# Nanobody mutations against a bacterial response regulatory domain

The target was a bacterial protein containing a response regulatory domain, a fold typical of two-component signalling. The site was a largely polar, mostly helical surface with flanking loop residues.

Target sequence: MKILLVDDEKELVSTLAERLSLRDIEADWVTSGEEAIQNTESKTYDIAVLDVKMPKIGGIELKKKLEEKNPGLKYIFITGHGSEDDFKAASNEKGAEYYLVKPVNIDDLVIKMKEICLKKEQV

Starting nanobody: QVQLQESGGGLVQPGGSLRLSCAASGTLESIDLVGWYRQAPGKERELVASIISSGRIIYAESVEGRFTISRDNVKNTLYLQMNSLKPEDTAMYYCRDIFEDSWGQGTQVTVSS

Co-folded model of the target and the binder:
């Protein structure tokens, strides 16, 4: 599976990618919605993990832009600690598979990613 | 309302160079993500290079080290410097505003001996 991680907090997203790599999961990471769109124009991903609150283009708006051009891409939202409004907005977004709260539990994230990939294969 | 117009294509021998230009009718600096695509005969359009407003650049592997994307915000022009051209680079080259999904008309590049 190929993963794109999107979060404006560089140390958080790069560390998450390293921890996924230790579990043999290839993950690219970027720090903005613009970079995410740029990456999806050059690579095909199975799952995008999107931070909800980001400058300029938030995770929900980003998902809407990405799904127009990337029909096979699946989504996981991550919300900030104590961001109940962001959690509510993400849980109401049509087409997202899961939502998680920061700090991210890596083992739970891996389970959710594997569940998404199993669903794609059953189609 | 930004319009894009490519120029600079032509016939060139293998190993040669060309510089493509993409003139923008509006302010190029305001375009968040812009790039070059190409379509070879019988193939689908593919990304060649893209640049975001902050300056981050992505190249296709097939052109990395040989092509350079750049922009001049004063001239409102996006460039593609193509060096060490190969016959497989033969294609129609397009400039695209990727966020707005707006394409130029294209310029033909032909690499043949």

All structures and outcomes here were computed, with the predicted structures assessed at the binding interface, and nothing was measured. Numbering runs sequentially along each chain and follows no antibody scheme.

The site centred on the target's helical stretch from Glu34 to Ser42, with Lys56 and Ile57 in a loop and Lys65 and Lys69 on another helix. Each variant was built on the running best, initially the starting nanobody, and compared with it.

## Threonine in place of Ile52

The binder's Ile52, in CDR2, rested against the target's Glu35 and Gln38. Predicted affinity improved with threonine, and the mutation was carried forward. Thr52 only grazed those residues and Glu34, so the benefit may have come from removing hydrophobic bulk from a polar patch.

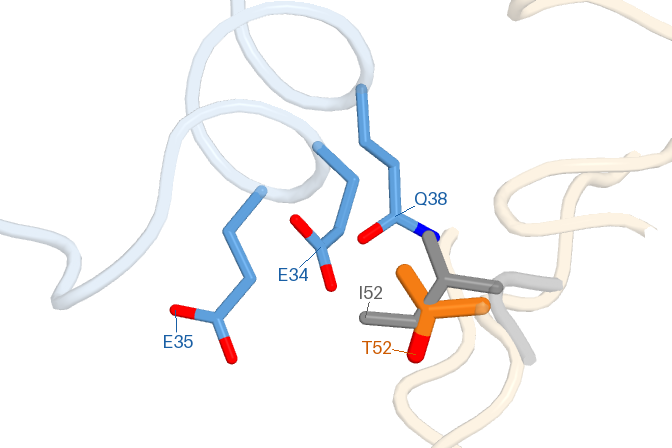
Threonine in place of Ile52 near the target's Glu34, Glu35 and Gln38, with the old side chain gray, the new one orange and target residues blue. Dashes in these pictures mark polar contacts in a single prediction; the text follows the consensus of the predictions, so the two can differ.

## Leucine in place of Ile58

The binder's Ile58, also in CDR2, lay against the target's Gln38. The predicted outcome for leucine was a loss of affinity, and isoleucine stayed. Leu58 still touched Gln38, leaving the contacts no guide to the cause.

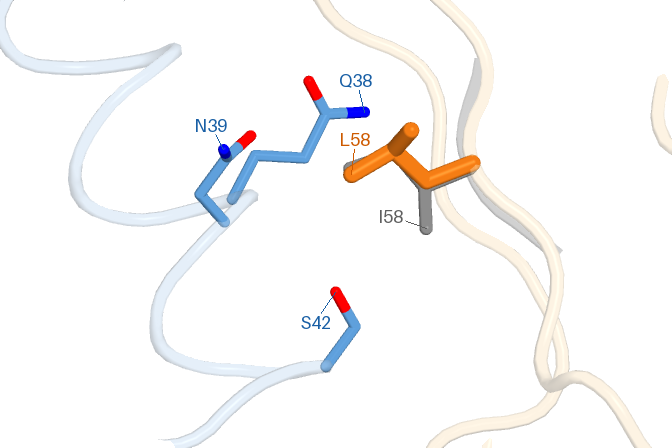
Leucine in place of Ile58, with the target's Gln38, Asn39 and Ser42.

## Isoleucine in place of Phe99

In CDR3, Phe99 packed against the target's Ile37, Ile57 and Lys65. Carrying isoleucine, the binder was predicted to bind better and became the running best. Ile99 sat against the target's Glu34 and Ile37, where a compact aliphatic group perhaps fitted more easily than a ring.

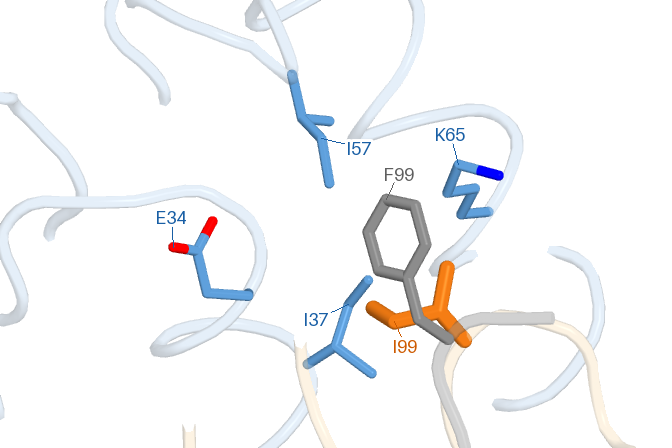
Isoleucine in place of Phe99, with the target's Glu34, Ile37, Ile57 and Lys65.

## Lysine in place of Ile58

In the running best, Ile58 touched the target's Gln38 and Asn39. The calculation suggested poorer binding with lysine, which was dropped. Lys58 kept both contacts but gained no salt bridge to offset the likely cost of confining a charged, flexible chain.

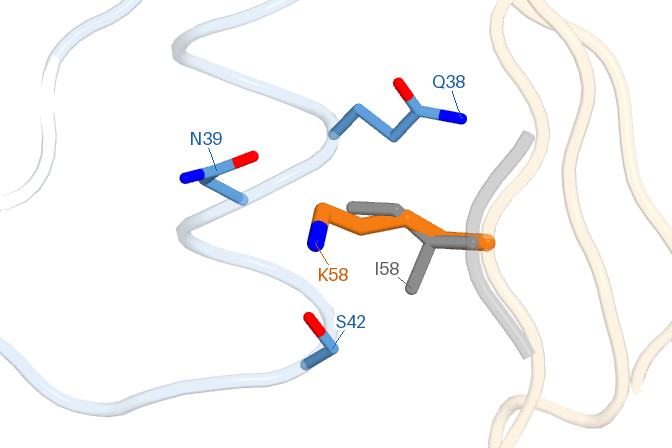
Lysine in place of Ile58, with the target's Gln38, Asn39 and Ser42.

## Leucine in place of Ile98

Ile98 of CDR3 leaned on the target's Glu41. Modelling suggested that leucine did not affect recognition, and the running best stood. Leu98 preserved that contact. The binder's Ile99 traded the target's Ile37 for Ile57 and a backbone hydrogen bond with Lys65, while its Asp101 approached the like-charged Glu68. These shifts may have cancelled out.

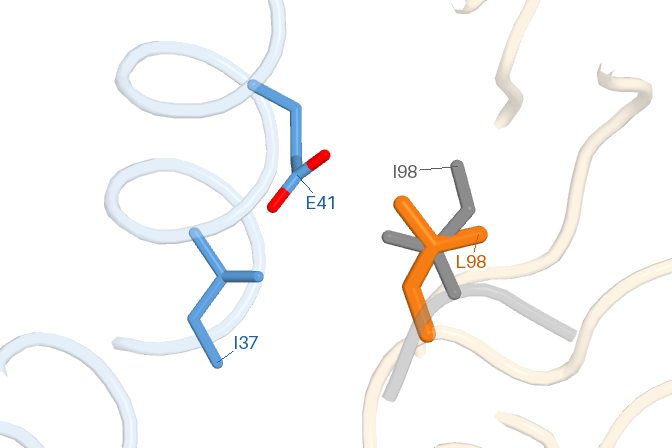
Leucine in place of Ile98, with the target's Ile37 and Glu41.

## Glutamine in place of Ser53

Ser53 of CDR2 only brushed the target's Glu34 and Lys56. Predicted affinity was essentially unchanged with glutamine, so the variant was set aside. Gln53 made just a glancing contact with Lys56, apparently too little to matter.

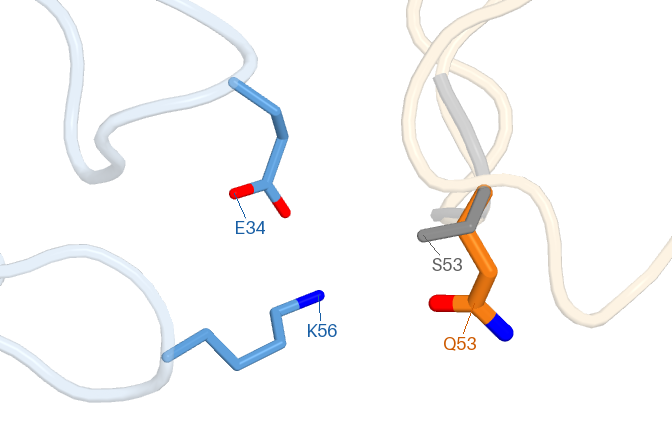
Glutamine in place of Ser53, with the target's Glu34 and Lys56.

## Methionine in place of Ile58

This mutation replaced the binder side chain lying on the target's Gln38 and Asn39. The prediction was a loss of affinity, and Ile58 remained. Met58 reached the same residues, which suggested that shape or rigidity mattered beyond hydrophobic character.

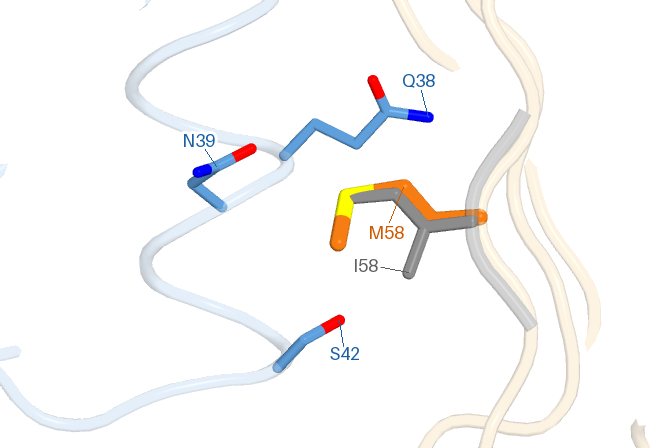
Methionine in place of Ile58, with the target's Gln38, Asn39 and Ser42.

## Valine in place of Ile51

Ile51 of CDR2 had only marginal contact with the target's Gln38. With valine, the binder was expected to bind much like the running best, which was retained. Val51 was equally peripheral, so the missing carbon probably made little difference to the interface.

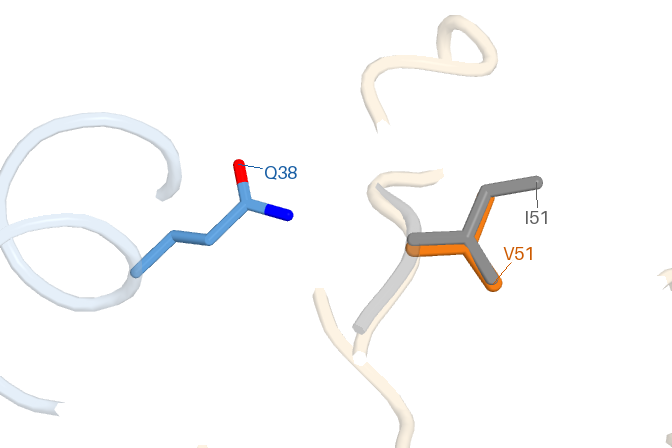
Valine in place of Ile51, with the target's Gln38.

## Arginine in place of Ile99

The binder's Ile99 packed against the target's Glu34 and Ile37. The model pointed to poorer binding with arginine, and it was not kept. Arg99 touched Ile57 and formed a salt bridge with the target's Glu61, but came close to its positive Lys65. Repulsion and the lost packing plausibly outweighed the new ion pair.

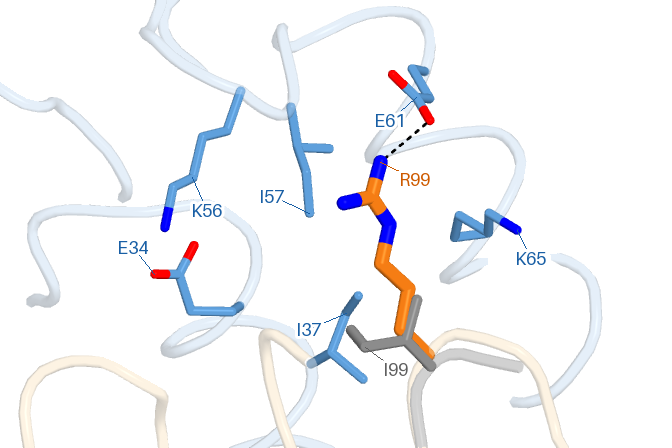
Arginine in place of Ile99, with the target's Glu34, Ile37, Lys56, Ile57, Glu61 and Lys65.

## Alanine in place of Ile58

Alanine shortened the binder side chain that met the target's Gln38 and Asn39. Modelling suggested that this hindered recognition, and isoleucine was retained. Ala58 touched only Gln38, and the framework's Leu47 lost contact with the target's Ser42. Since leucine, lysine and methionine had also fared worse, isoleucine's bulky, beta-branched shape seemed the likely advantage.

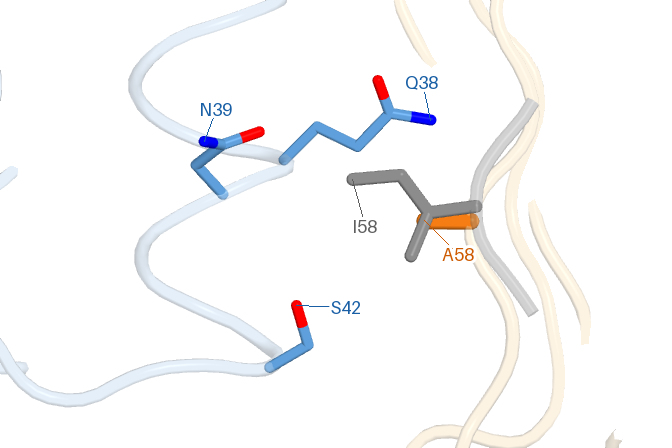
Alanine in place of Ile58, with the target's Gln38, Asn39 and Ser42.

## Tyrosine in place of Ile98 and threonine in place of Asp101

In CDR3, Ile98 rested on the target's Glu41, and Asp101 formed a salt bridge with its Lys69. Predicted affinity fell sharply with the pair, and both were discarded.

Tyr98 spread across the target's Ile37, Glu41 and Lys69, whereas Thr101 scarcely reached Lys69. The binder's Asp32 lost its salt bridge to Lys56, and Ile99 left Glu34 and Ile37. New hydrogen bonds from Ser53 to the target's Glu34, and packing of Thr52 on Gln38, evidently did not compensate. The ring may have displaced its neighbours, or the missing charge may have mattered, but neither mutation was tested alone.

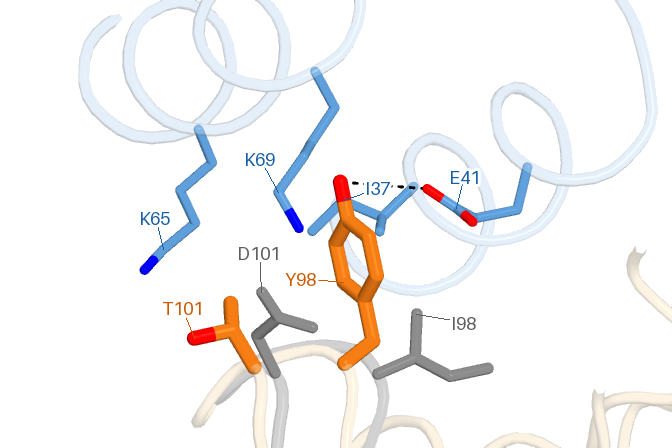
Tyrosine in place of Ile98 and threonine in place of Asp101, with the target's Ile37, Glu41, Lys65 and Lys69.

## Leucine in place of Asp32 and glutamine in place of Ser53

Asp32 of CDR1 formed a salt bridge with the target's Lys56 but sat near the like-charged Glu34, while Ser53 skimmed both. The predicted outcome was a gain of affinity, and this variant became the running best.

Leu32 packed against the target's Glu34, Lys56 and Ile57, Gln53 hydrogen-bonded to Lys56, and the binder's Ile99 gained contact with Ile57. Glutamine alone had been neutral, which pointed to leucine or to cooperation between the two. Exchanging a conflicted charge for nonpolar packing was a plausible explanation.

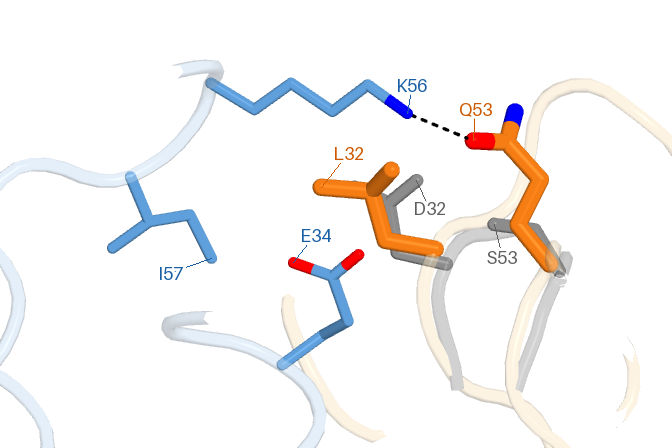
Leucine in place of Asp32 and glutamine in place of Ser53, with the target's Glu34, Lys56 and Ile57.

## Valine in place of Ser50

Ser50 of CDR2 held the target's Gln38 through side-chain and backbone hydrogen bonds. Carrying valine, the binder was predicted to bind far worse, so serine stayed. Val50 kept the backbone bond and touched Gln38, but had no hydroxyl to offer. The binder's Leu47 and Ile99 also lost contact with Glu41 and Glu34, respectively. A small polar group seemed important here.

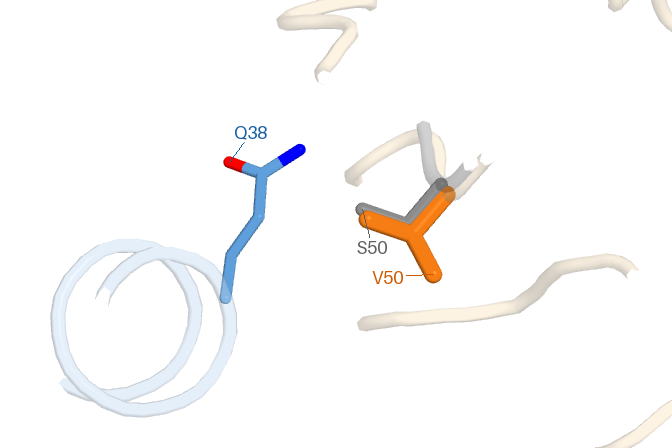
Valine in place of Ser50, with the target's Gln38.

## Alanine in place of Thr52

In the running best, Thr52 touched the target's Glu34. The calculation suggested about the same binding with alanine, and threonine was kept. Ala52 made only faint contacts with Glu34, Glu35 and Gln38, while the binder's Ser54 gained a hydrogen bond to Glu35. This fitted the idea that small size mattered more than threonine's hydroxyl.

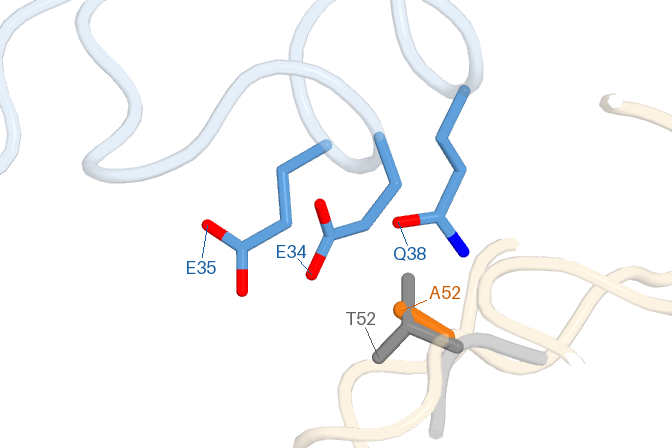
Alanine in place of Thr52, with the target's Glu34, Glu35 and Gln38.

## Glutamine in place of Leu32 and asparagine in place of Arg96

Leu32 lay against the target's Glu34, Lys56 and Ile57, while Arg96 of CDR3 formed a salt bridge with Glu41 near the like-charged Lys69. Modelling suggested that the pair hindered recognition, and neither was adopted. Gln32 barely reached leucine's partners, and Asn96 made no consistent contact with the target. Either loss could have been responsible.

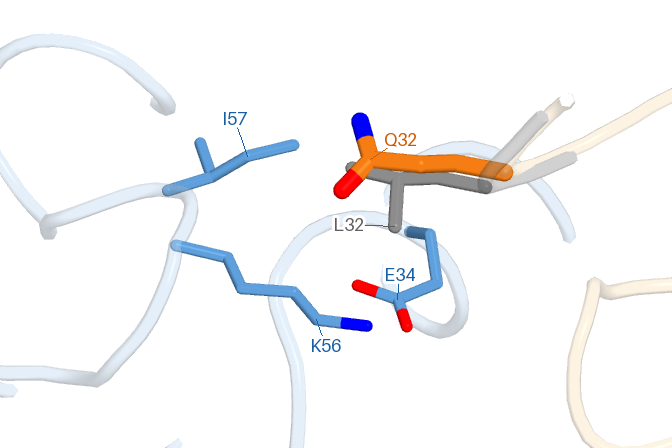
Glutamine in place of Leu32, with the target's Glu34, Lys56 and Ile57.

## Histidine in place of Arg56

Arg56 of CDR2 lay along the target's Glu35 and hydrogen-bonded to Gln38 and Asn39, with a backbone bond to Gln38 as well. Predicted affinity was reduced with histidine, and arginine remained. His56 kept the bonds to Gln38 but lost Glu35 and Asn39, probably for lack of reach.

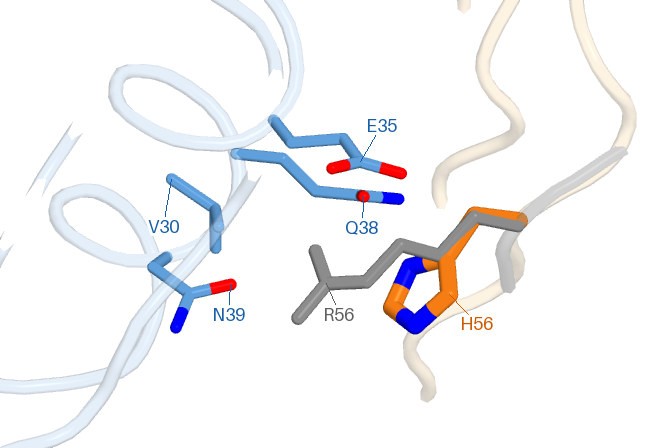
Histidine in place of Arg56, with the target's Val30, Glu35, Gln38 and Asn39.

## Threonine in place of Arg56

This mutation replaced the same binder arginine spanning the target's Glu35, Gln38 and Asn39. The predicted outcome was a loss of affinity, and the running best stood. Thr56 touched and hydrogen-bonded to Glu35, but held Gln38 only through a backbone bond. Like histidine, it missed Asn39, suggesting that arginine's length let it engage the whole patch.

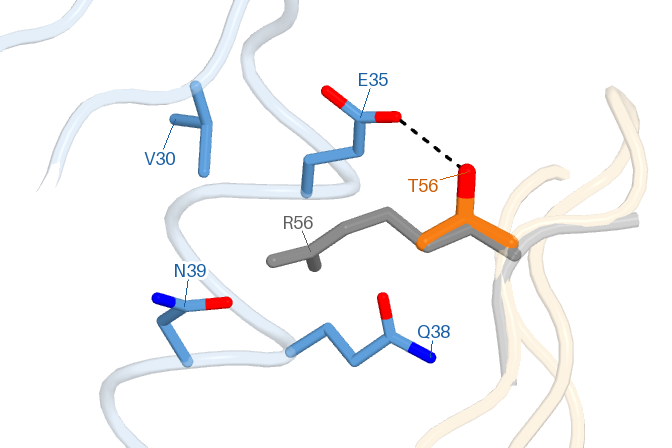
Threonine in place of Arg56, with the target's Val30, Glu35, Gln38 and Asn39.

## The overall best design

The best design carried leucine in place of Asp32, threonine in place of Ile52, glutamine in place of Ser53 and isoleucine in place of Phe99. It was predicted to bind far better than the starting nanobody, and its interface was modelled with confidence.

Final sequence: QVQLQESGGGLVQPGGSLRLSCAASGTLESILLVGWYRQAPGKERELVASITQSGRIIYAESVEGRFTISRDNVKNTLYLQMNSLKPEDTAMYYCRDIIEDSWGQGTQVTVSS

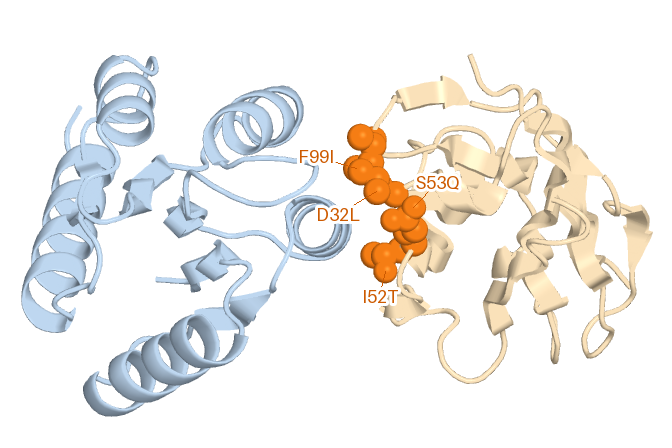
The whole final complex, with the target pale blue, the binder pale orange and the side chains that differ from the start as orange spheres.

## What the predictions favored for this target

Around the target's Gln38 and Asn39, the predictions favored a small hydrogen-bonding serine at binder position 50, a long arginine at 56 and beta-branched isoleucine at 58. Position 52 did best with a small side chain.

Near the target's Glu34, Ile37 and Ile57, they favored aliphatic packing from the binder's Ile99 and Leu32, the latter accompanied by Gln53 bonding to Lys56. The binder's Arg96 and Asp101 paired with the target's Glu41 and Lys69 and seemed worth preserving, though each was changed only alongside another mutation. The binder's Leu33, Tyr37 and Leu47 also made contacts but were never varied, while positions 51 and 98 tolerated conservative swaps.

The predictions argued against valine at 50, shorter residues at 56, arginine or phenylalanine at 99, every replacement tried at 58, and tyrosine at 98 combined with removal of the charge at 101.